# Editing a minibinder against a STAS/SEC14 domain-containing protein

The surface this binder covers is a patch of helices and short loops, where exposed hydrophobic side chains lie among lysines and acidic residues. It belongs to a STAS/SEC14 domain-containing protein from Cytophagales, and the sequence shown may be just one domain. The binder is a helical minibinder of 93 residues.

Target: MPVTTINYRNKDIVLVDYTQCKTKEEMIDTIRLTAQVFKATPGKILTLSDFTGTFGSKEFMDESKKLSVEIFRAKTEKAAVIGITGVKKVLLKSFNAFSINKIPFETKEEALEYLVAE

Starting binder: SEIEELKKIGENIEPENVIPAAEIALRLILRAKAKGKISAETIEKLKSVFYDLIEAAEEYLKLYKERNKNPEAFEKVKEKIKEDLEEFINLIQ

Modelled complex:
């Protein structure tokens, strides 16, 4: 299940795990599932996405922008990402220029601490 | 100029200059979009080429470490980056 909700220090966090995606279609399927979870969850959301080992693609970036306009902008309190290395940092800059400011972290623990901090 | 820097990178693609090339391309798109002097259609073409460049740059960096073992794939991805940079430059002019 690539999209799950965990409780960390009494706050719910939506985890989005791209790490097992082998195709751009699987990445698109995963972000679409994330959008459904956001729609079904009351209130604003803390979310962590793991892009470790993934590929950038035009199709994923286009879908990300569409879903951000339709759903994520209104529903996201804080967003963190891990697994952003090398050229993917440039992809993140392009996404942030249009959409939600996603904060990159080196480790899952650092990302979780950011998400639950006041 | 940043366009001249992209031309130089296309002439001599190296592991240390493919990420800078992608950064330059993104800055040029954002500047063109902010100025409003390039059509929305051309901005979308520039974005498409930019994403192709990102994909190729990522593959280039993977293949670079084993370029002697798979020289055909390595040269193919280098040519792809050169083509993407040339197309980008033609569109942004």

At the start, the binder's second helix lays Ile19, Ala22, Glu23, Leu26 and Leu30 along the target's stretch from Gly86 to Ala97. Its third helix meets that stretch too, and reaches across to the target's Phe55, Lys58 and Met61.

All structures here are computed, and each verdict comes from a predicted interface score, with no affinity ever measured. Each design is made from the best design so far and compared with it. Edits always refer to binder positions.

## 1. L26V+L30I

With L26V+L30I, predicted affinity falls. In the binder's second helix, Leu26 rests against the target's Lys93 and Ser94, and Leu30 against its Ala97. The edited binder has no reliable placement. Valine and isoleucine branch close to the backbone and may fit this helical face less well, but the effects of the two edits cannot be separated. Both leucines stay.

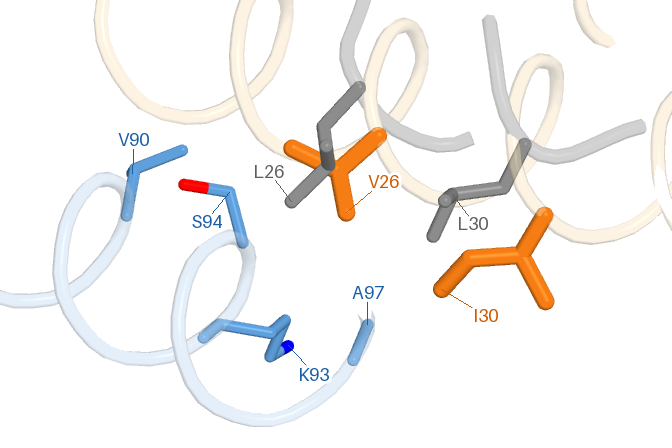
L26V+L30I near target Val90, Lys93, Ser94 and Ala97, with old side chains in gray, new ones in orange and target residues in blue. Throughout, dashed lines are the polar contacts of just the one model drawn; the text follows the consensus of the predictions, so the two can differ.

## 2. I54A+E58D

I54A+E58D is superior by the score. On the binder's third helix, Ile54 touches the target's Val87, Val90 and Leu91, while Ala54 keeps only Leu91. Shortening binder Glu58 to aspartate gives up target Phe55 and keeps Val87. Smaller side chains may let the helix settle more comfortably, though neither edit can be credited alone. Both are carried forward.

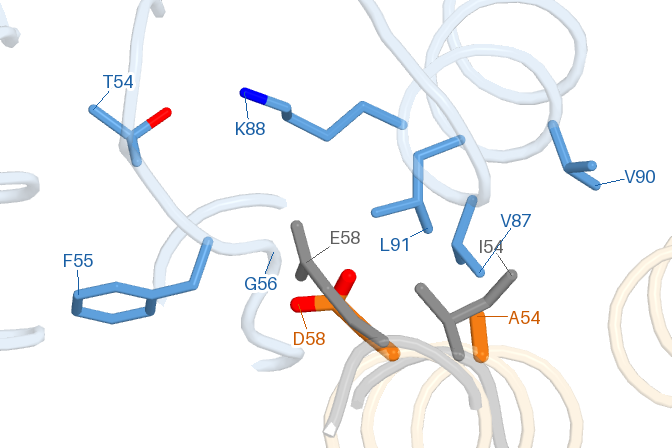
I54A+E58D with target residues including Phe55, Gly56, Val87, Val90 and Leu91.

## 3. L26Y

L26Y is strongly disfavored by the calculation. Binder Leu26 lies against the target's Lys93 and Ser94, and with tyrosine there the complex cannot be modelled with confidence. A long, rigid ring with a polar tip may be hard to fit between the helices. The edit is dropped.

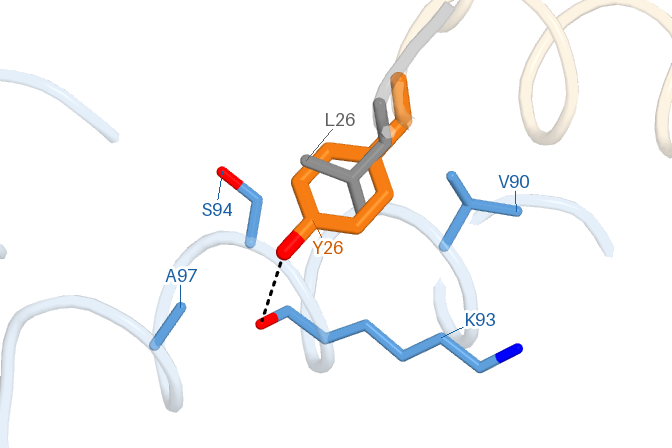
L26Y beside target Val90, Lys93, Ser94 and Ala97.

## 4. L26T

Predicted affinity falls steeply with L26T. The binder's contact with target Lys93 and Ser94 again gives way to an uncertain pose. Threonine is shorter and more polar than leucine, so excess bulk cannot be the only hazard here. The site seems to suit leucine's particular reach and shape, and leucine remains.

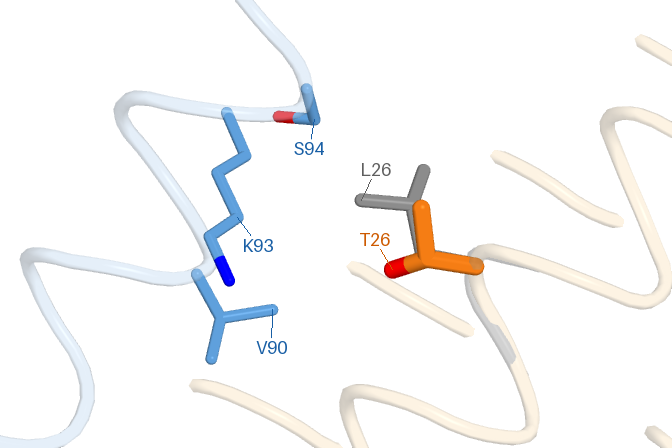
L26T, laid onto the earlier design's pose, near target Val90, Lys93 and Ser94.

## 5. A22W

A22W is expected to reduce affinity greatly. Ala22, on the binder's second helix, only grazes the target's Val90, and the tryptophan variant finds no dependable pose. A light contact need not mean spare room: alanine may simply be small enough to let the helices approach. It is retained.

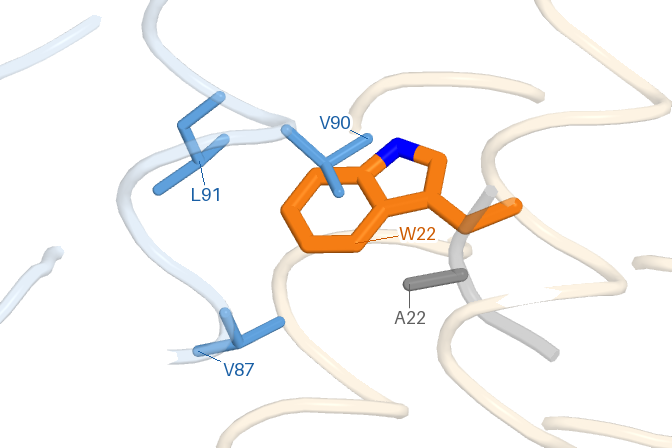
A22W near target Val87, Val90 and Leu91.

## 6. L30N+A57P

L30N+A57P is far inferior by the score. Binder Leu30 covers the target's Ala97 and Phe98, while binder Ala57 brushes its Val87. After the edits, the arrangement is uncertain. Asparagine puts a polar amide against a nonpolar patch, and proline removes a backbone hydrogen bond within the third helix. Either could be responsible, and neither is kept.

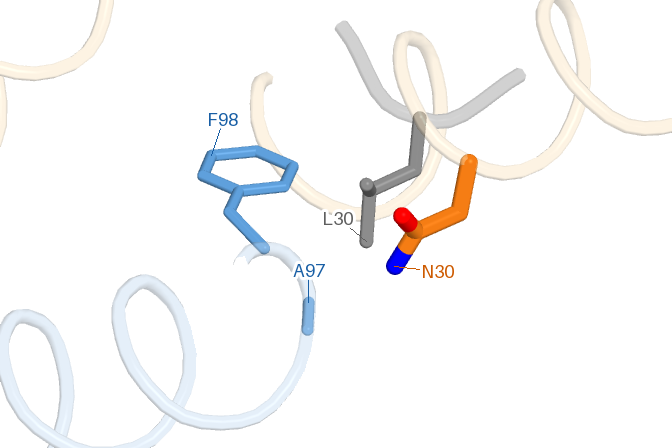
L30N beside target Ala97 and Phe98.

## 7. S48T+K62L

The calculation disfavors S48T+K62L. On the binder's third helix, Ser48 forms a hydrogen bond to the target's Lys58, which Thr48 only skims. Binder Lys62 lightly touches target Phe55, whereas Leu62 has no lasting contact. Both sites loosen, so the cost cannot be assigned to one, and the pair is set aside.

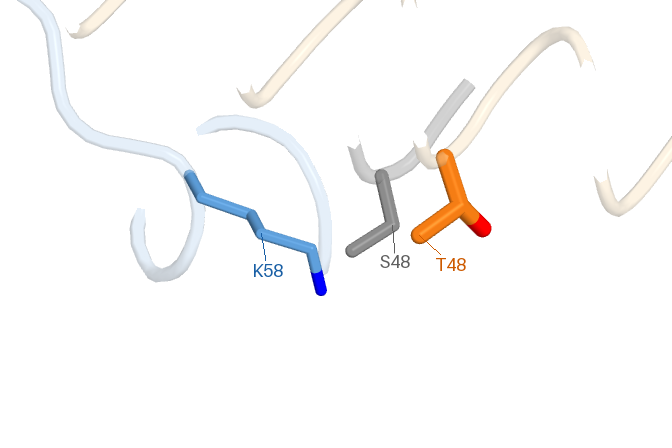
S48T next to target Lys58.

## 8. K62R

Predicted affinity rises with K62R. The binder's arginine, like the lysine before it, makes only glancing contact with Phe55 in a target loop. Its flat, charged group can lie against an aromatic ring, but the contacts show no change that explains the gain. This becomes the best design so far.

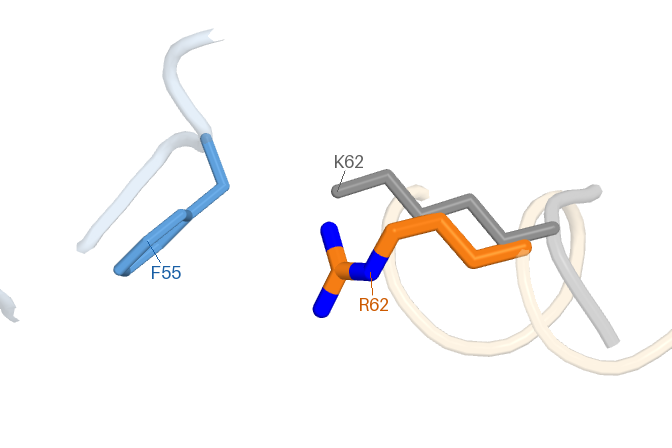
K62R next to target Phe55.

## 9. Y51E+A54W

For Y51E+A54W, predicted affinity drops sharply. Tyr51, on the binder's third helix, spans the target's Lys58, Met61 and Leu91, and binder Ala54 also meets Leu91. The variant cannot be placed reliably. Glutamate substitutes a charge for a broad packing surface, while tryptophan probably crowds a site that accommodates alanine. Their shares of the loss are unknown, and both are discarded.

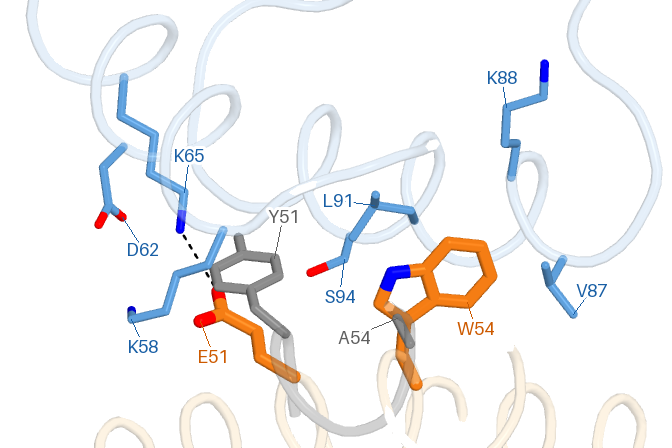
Y51E+A54W among target residues including Lys58, Lys65, Val87, Leu91 and Ser94.

## 10. I19W+D58Y

I19W+D58Y is heavily disfavored by the calculation. Binder Ile19 sits against the target's Gly86 and Val87. Binder Asp58 also touches Val87 and, in the best design so far, hydrogen bonds to the backbone of target Gly56. With two large rings in their place, no convincing pose emerges. Crowding and loss of the backbone bond are both plausible causes. Neither edit goes forward.

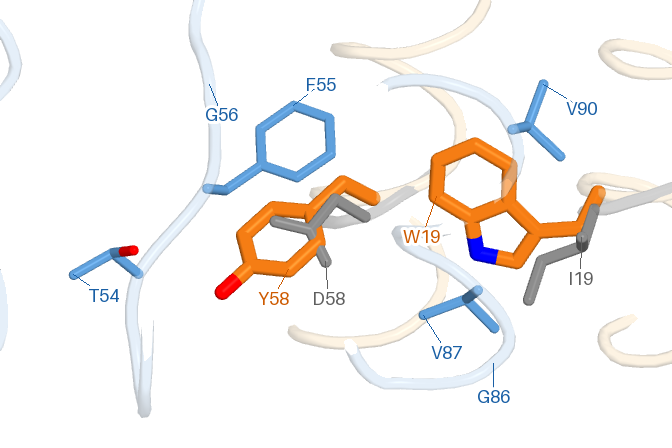
I19W+D58Y near target Phe55, Gly56, Gly86, Val87 and Val90.

## 11. L26Y

L26Y, now alongside Arg62, is far inferior by the score. Binder Leu26 here reaches the target's Phe98 as well as Lys93 and Ser94, yet tyrosine again leaves the pose unresolved. An aromatic neighbor evidently does not make up for what seems a poor fit, so leucine stays.

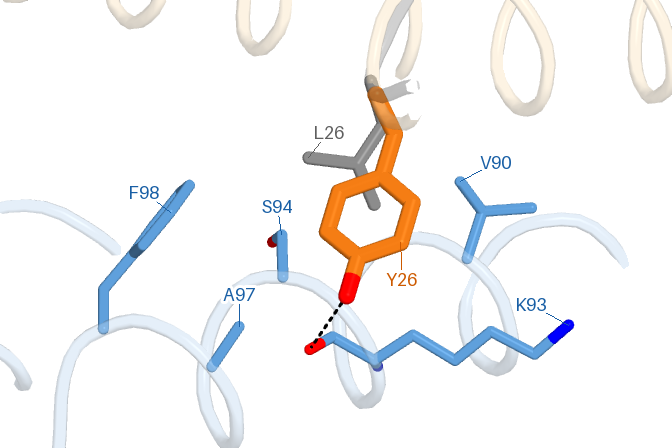
L26Y with target Val90, Lys93, Ser94, Ala97 and Phe98.

## 12. E23Q

E23Q is expected to reduce affinity. On the binder's second helix, glutamate and glutamine both lean on the target's Val90, so packing does not explain the difference. Glu23 forms a salt bridge with target Lys93 in the starting design. That bridge is absent from the best design so far, but a looser attraction may persist. Glutamate is kept.

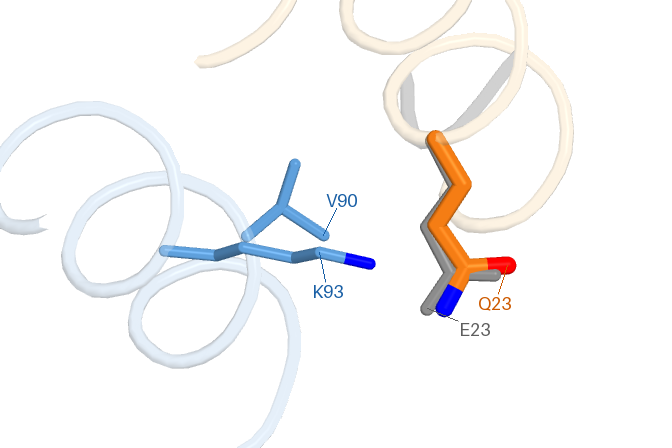
E23Q near target Val90 and Lys93.

## 13. K33Q+D52E

K33Q+D52E leaves predicted affinity essentially unchanged. Binder position 33 brushes the target's Phe98 with either side chain, and binder position 52 stays acidic and against target Lys58. The hydrogen bond from binder Ser48 to that lysine disappears with no evident net cost, suggesting it is dispensable. The best design so far stands.

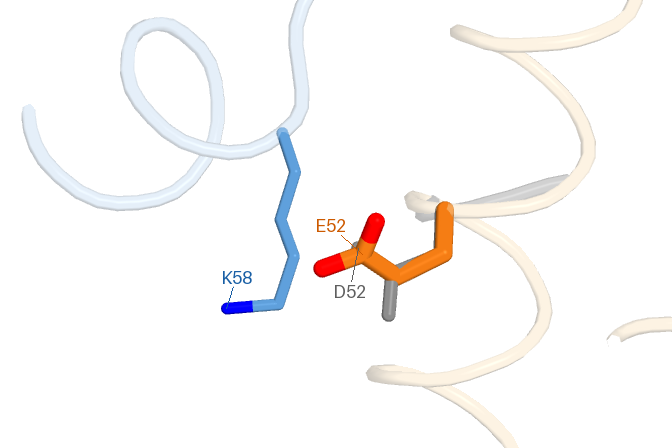
D52E beside target Lys58, with the old binder laid onto the new pose.

## 14. L26F+R62Q

With L26F+R62Q, predicted affinity falls a long way. Binder Phe26 keeps leucine's contacts with target Lys93, Ser94 and Phe98 and adds Ala97, which binder Leu30 loses. Binder Gln62, like arginine, grazes target Phe55. Elsewhere, the binder's Glu55 gains a salt bridge to target Lys24, and its Asp58 meets target Phe55.

Added contacts thus need not improve a prediction. The ring may shift the binder unfavorably, or losing arginine may matter. Both edits are dropped.

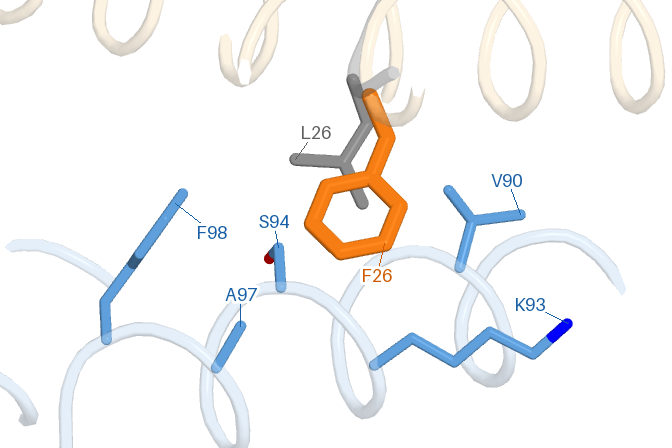
L26F among target Val90, Lys93, Ser94, Ala97 and Phe98.

## 15. F50L

F50L is favored by the calculation. Phe50, on the binder's third helix, presses on the target's Val90 and Ser94, which leucine touches only lightly. The second helix's contacts shift: binder Ala22 and Leu26 now pack against target Val90, and binder Lys33 against target Phe98. Meanwhile, binder Leu26 loses target Phe98 and binder Leu30 loses target Ala97. Removing the ring probably lets the neighboring helix seat better. The edit is carried forward.

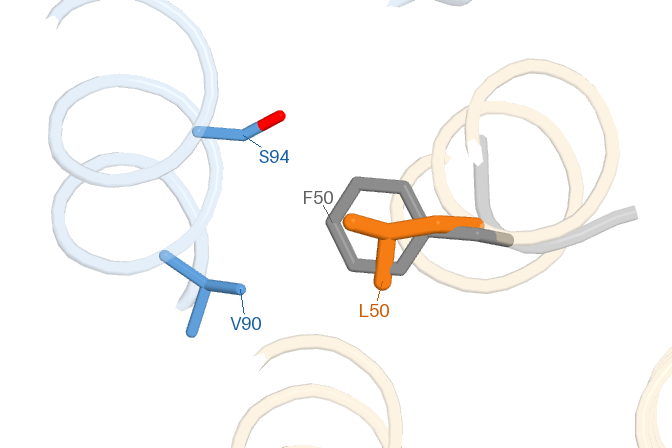
F50L facing target Val90 and Ser94.

## 16. S48T

S48T alone is expected to reduce affinity substantially. Binder Ser48 now barely reaches the target's Lys58, while threonine packs against it. No hydrogen bond is lost this time, and the contacts do not explain the decline. Threonine's branching may sit poorly in this helix, which would also fit design 7. Serine remains.

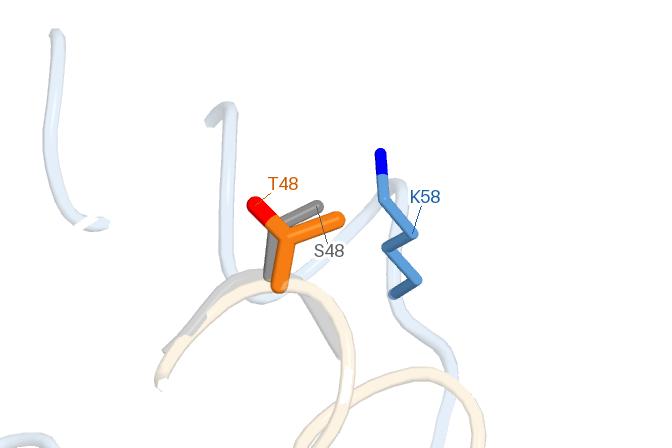
S48T against target Lys58.

## 17. K7R+K47R

K7R+K47R is expected to enhance affinity. Position 7, on the binder's first helix, has no persistent target contact with either residue. Binder Arg47, like lysine, lies on the target's Phe98 and near the like charge of its Lys65. Binder Tyr51 loses a hydrogen bond to target Ser94. Arginine may suit the aromatic ring or stabilize the helices, but the contacts neither explain the gain nor single out an edit. Both are kept.

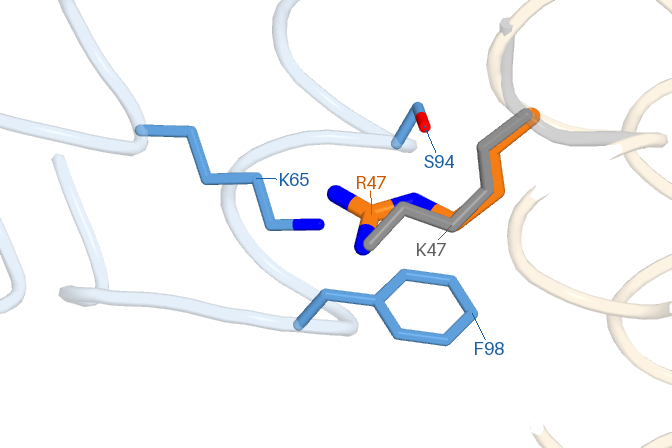
K47R near target Lys65, Ser94 and Phe98.

## The best design overall

Design 17 is the best overall, carrying K7R+K47R+F50L+I54A+E58D+K62R. It is far superior to the start by the score, and its interface is predicted with confidence.

Final binder: SEIEELRKIGENIEPENVIPAAEIALRLILRAKAKGKISAETIEKLRSVLYDLAEAADEYLRLYKERNKNPEAFEKVKEKIKEDLEEFINLIQ

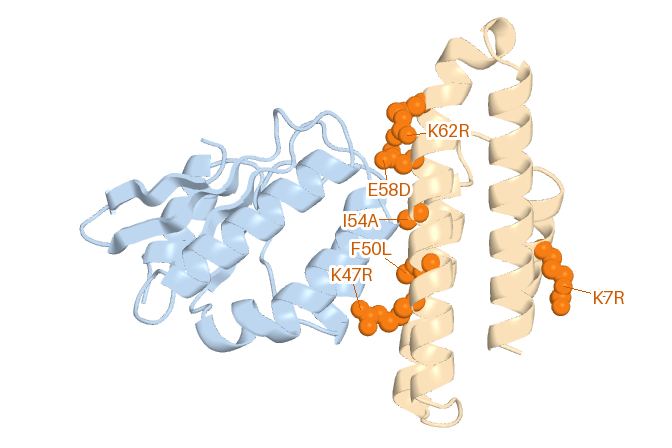
The whole final complex, with the target pale blue, the binder pale orange and side chains that differ from the start as orange spheres.

## What this target wants from a binder

The predictions favor compact nonpolar side chains against the target's Val87, Val90 and Leu91, supplied by binder Ile19, Ala22, Leu26 and Ala54. Binder Tyr51 provides a broad surface across target Lys58, Met61 and Leu91, while leucine is preferred to phenylalanine at binder position 50. The target's Phe98 is covered by the binder's Ile29, Leu30 and Ile43 and the long side chains of Lys33 and Arg47.

Around this core, the calculation favors a polar rim. The binder's Asp58 and Glu55 hydrogen bond to the backbone of target Gly56 and Lys58, respectively, and its Glu44 forms a salt bridge with target Lys65. Single edits support glutamate at binder position 23, serine at 48 and arginine at 62.

The predictions argue against tryptophan at binder position 22, threonine at 48 and every replacement tried for Leu26. Designs with large rings at 19, 54 or 58, asparagine at 30, glutamate at 51 or proline at 57 also fare badly, though those edits are seen only in pairs. Overall, the models favor side chains that let the helices fit closely over those that merely add contact.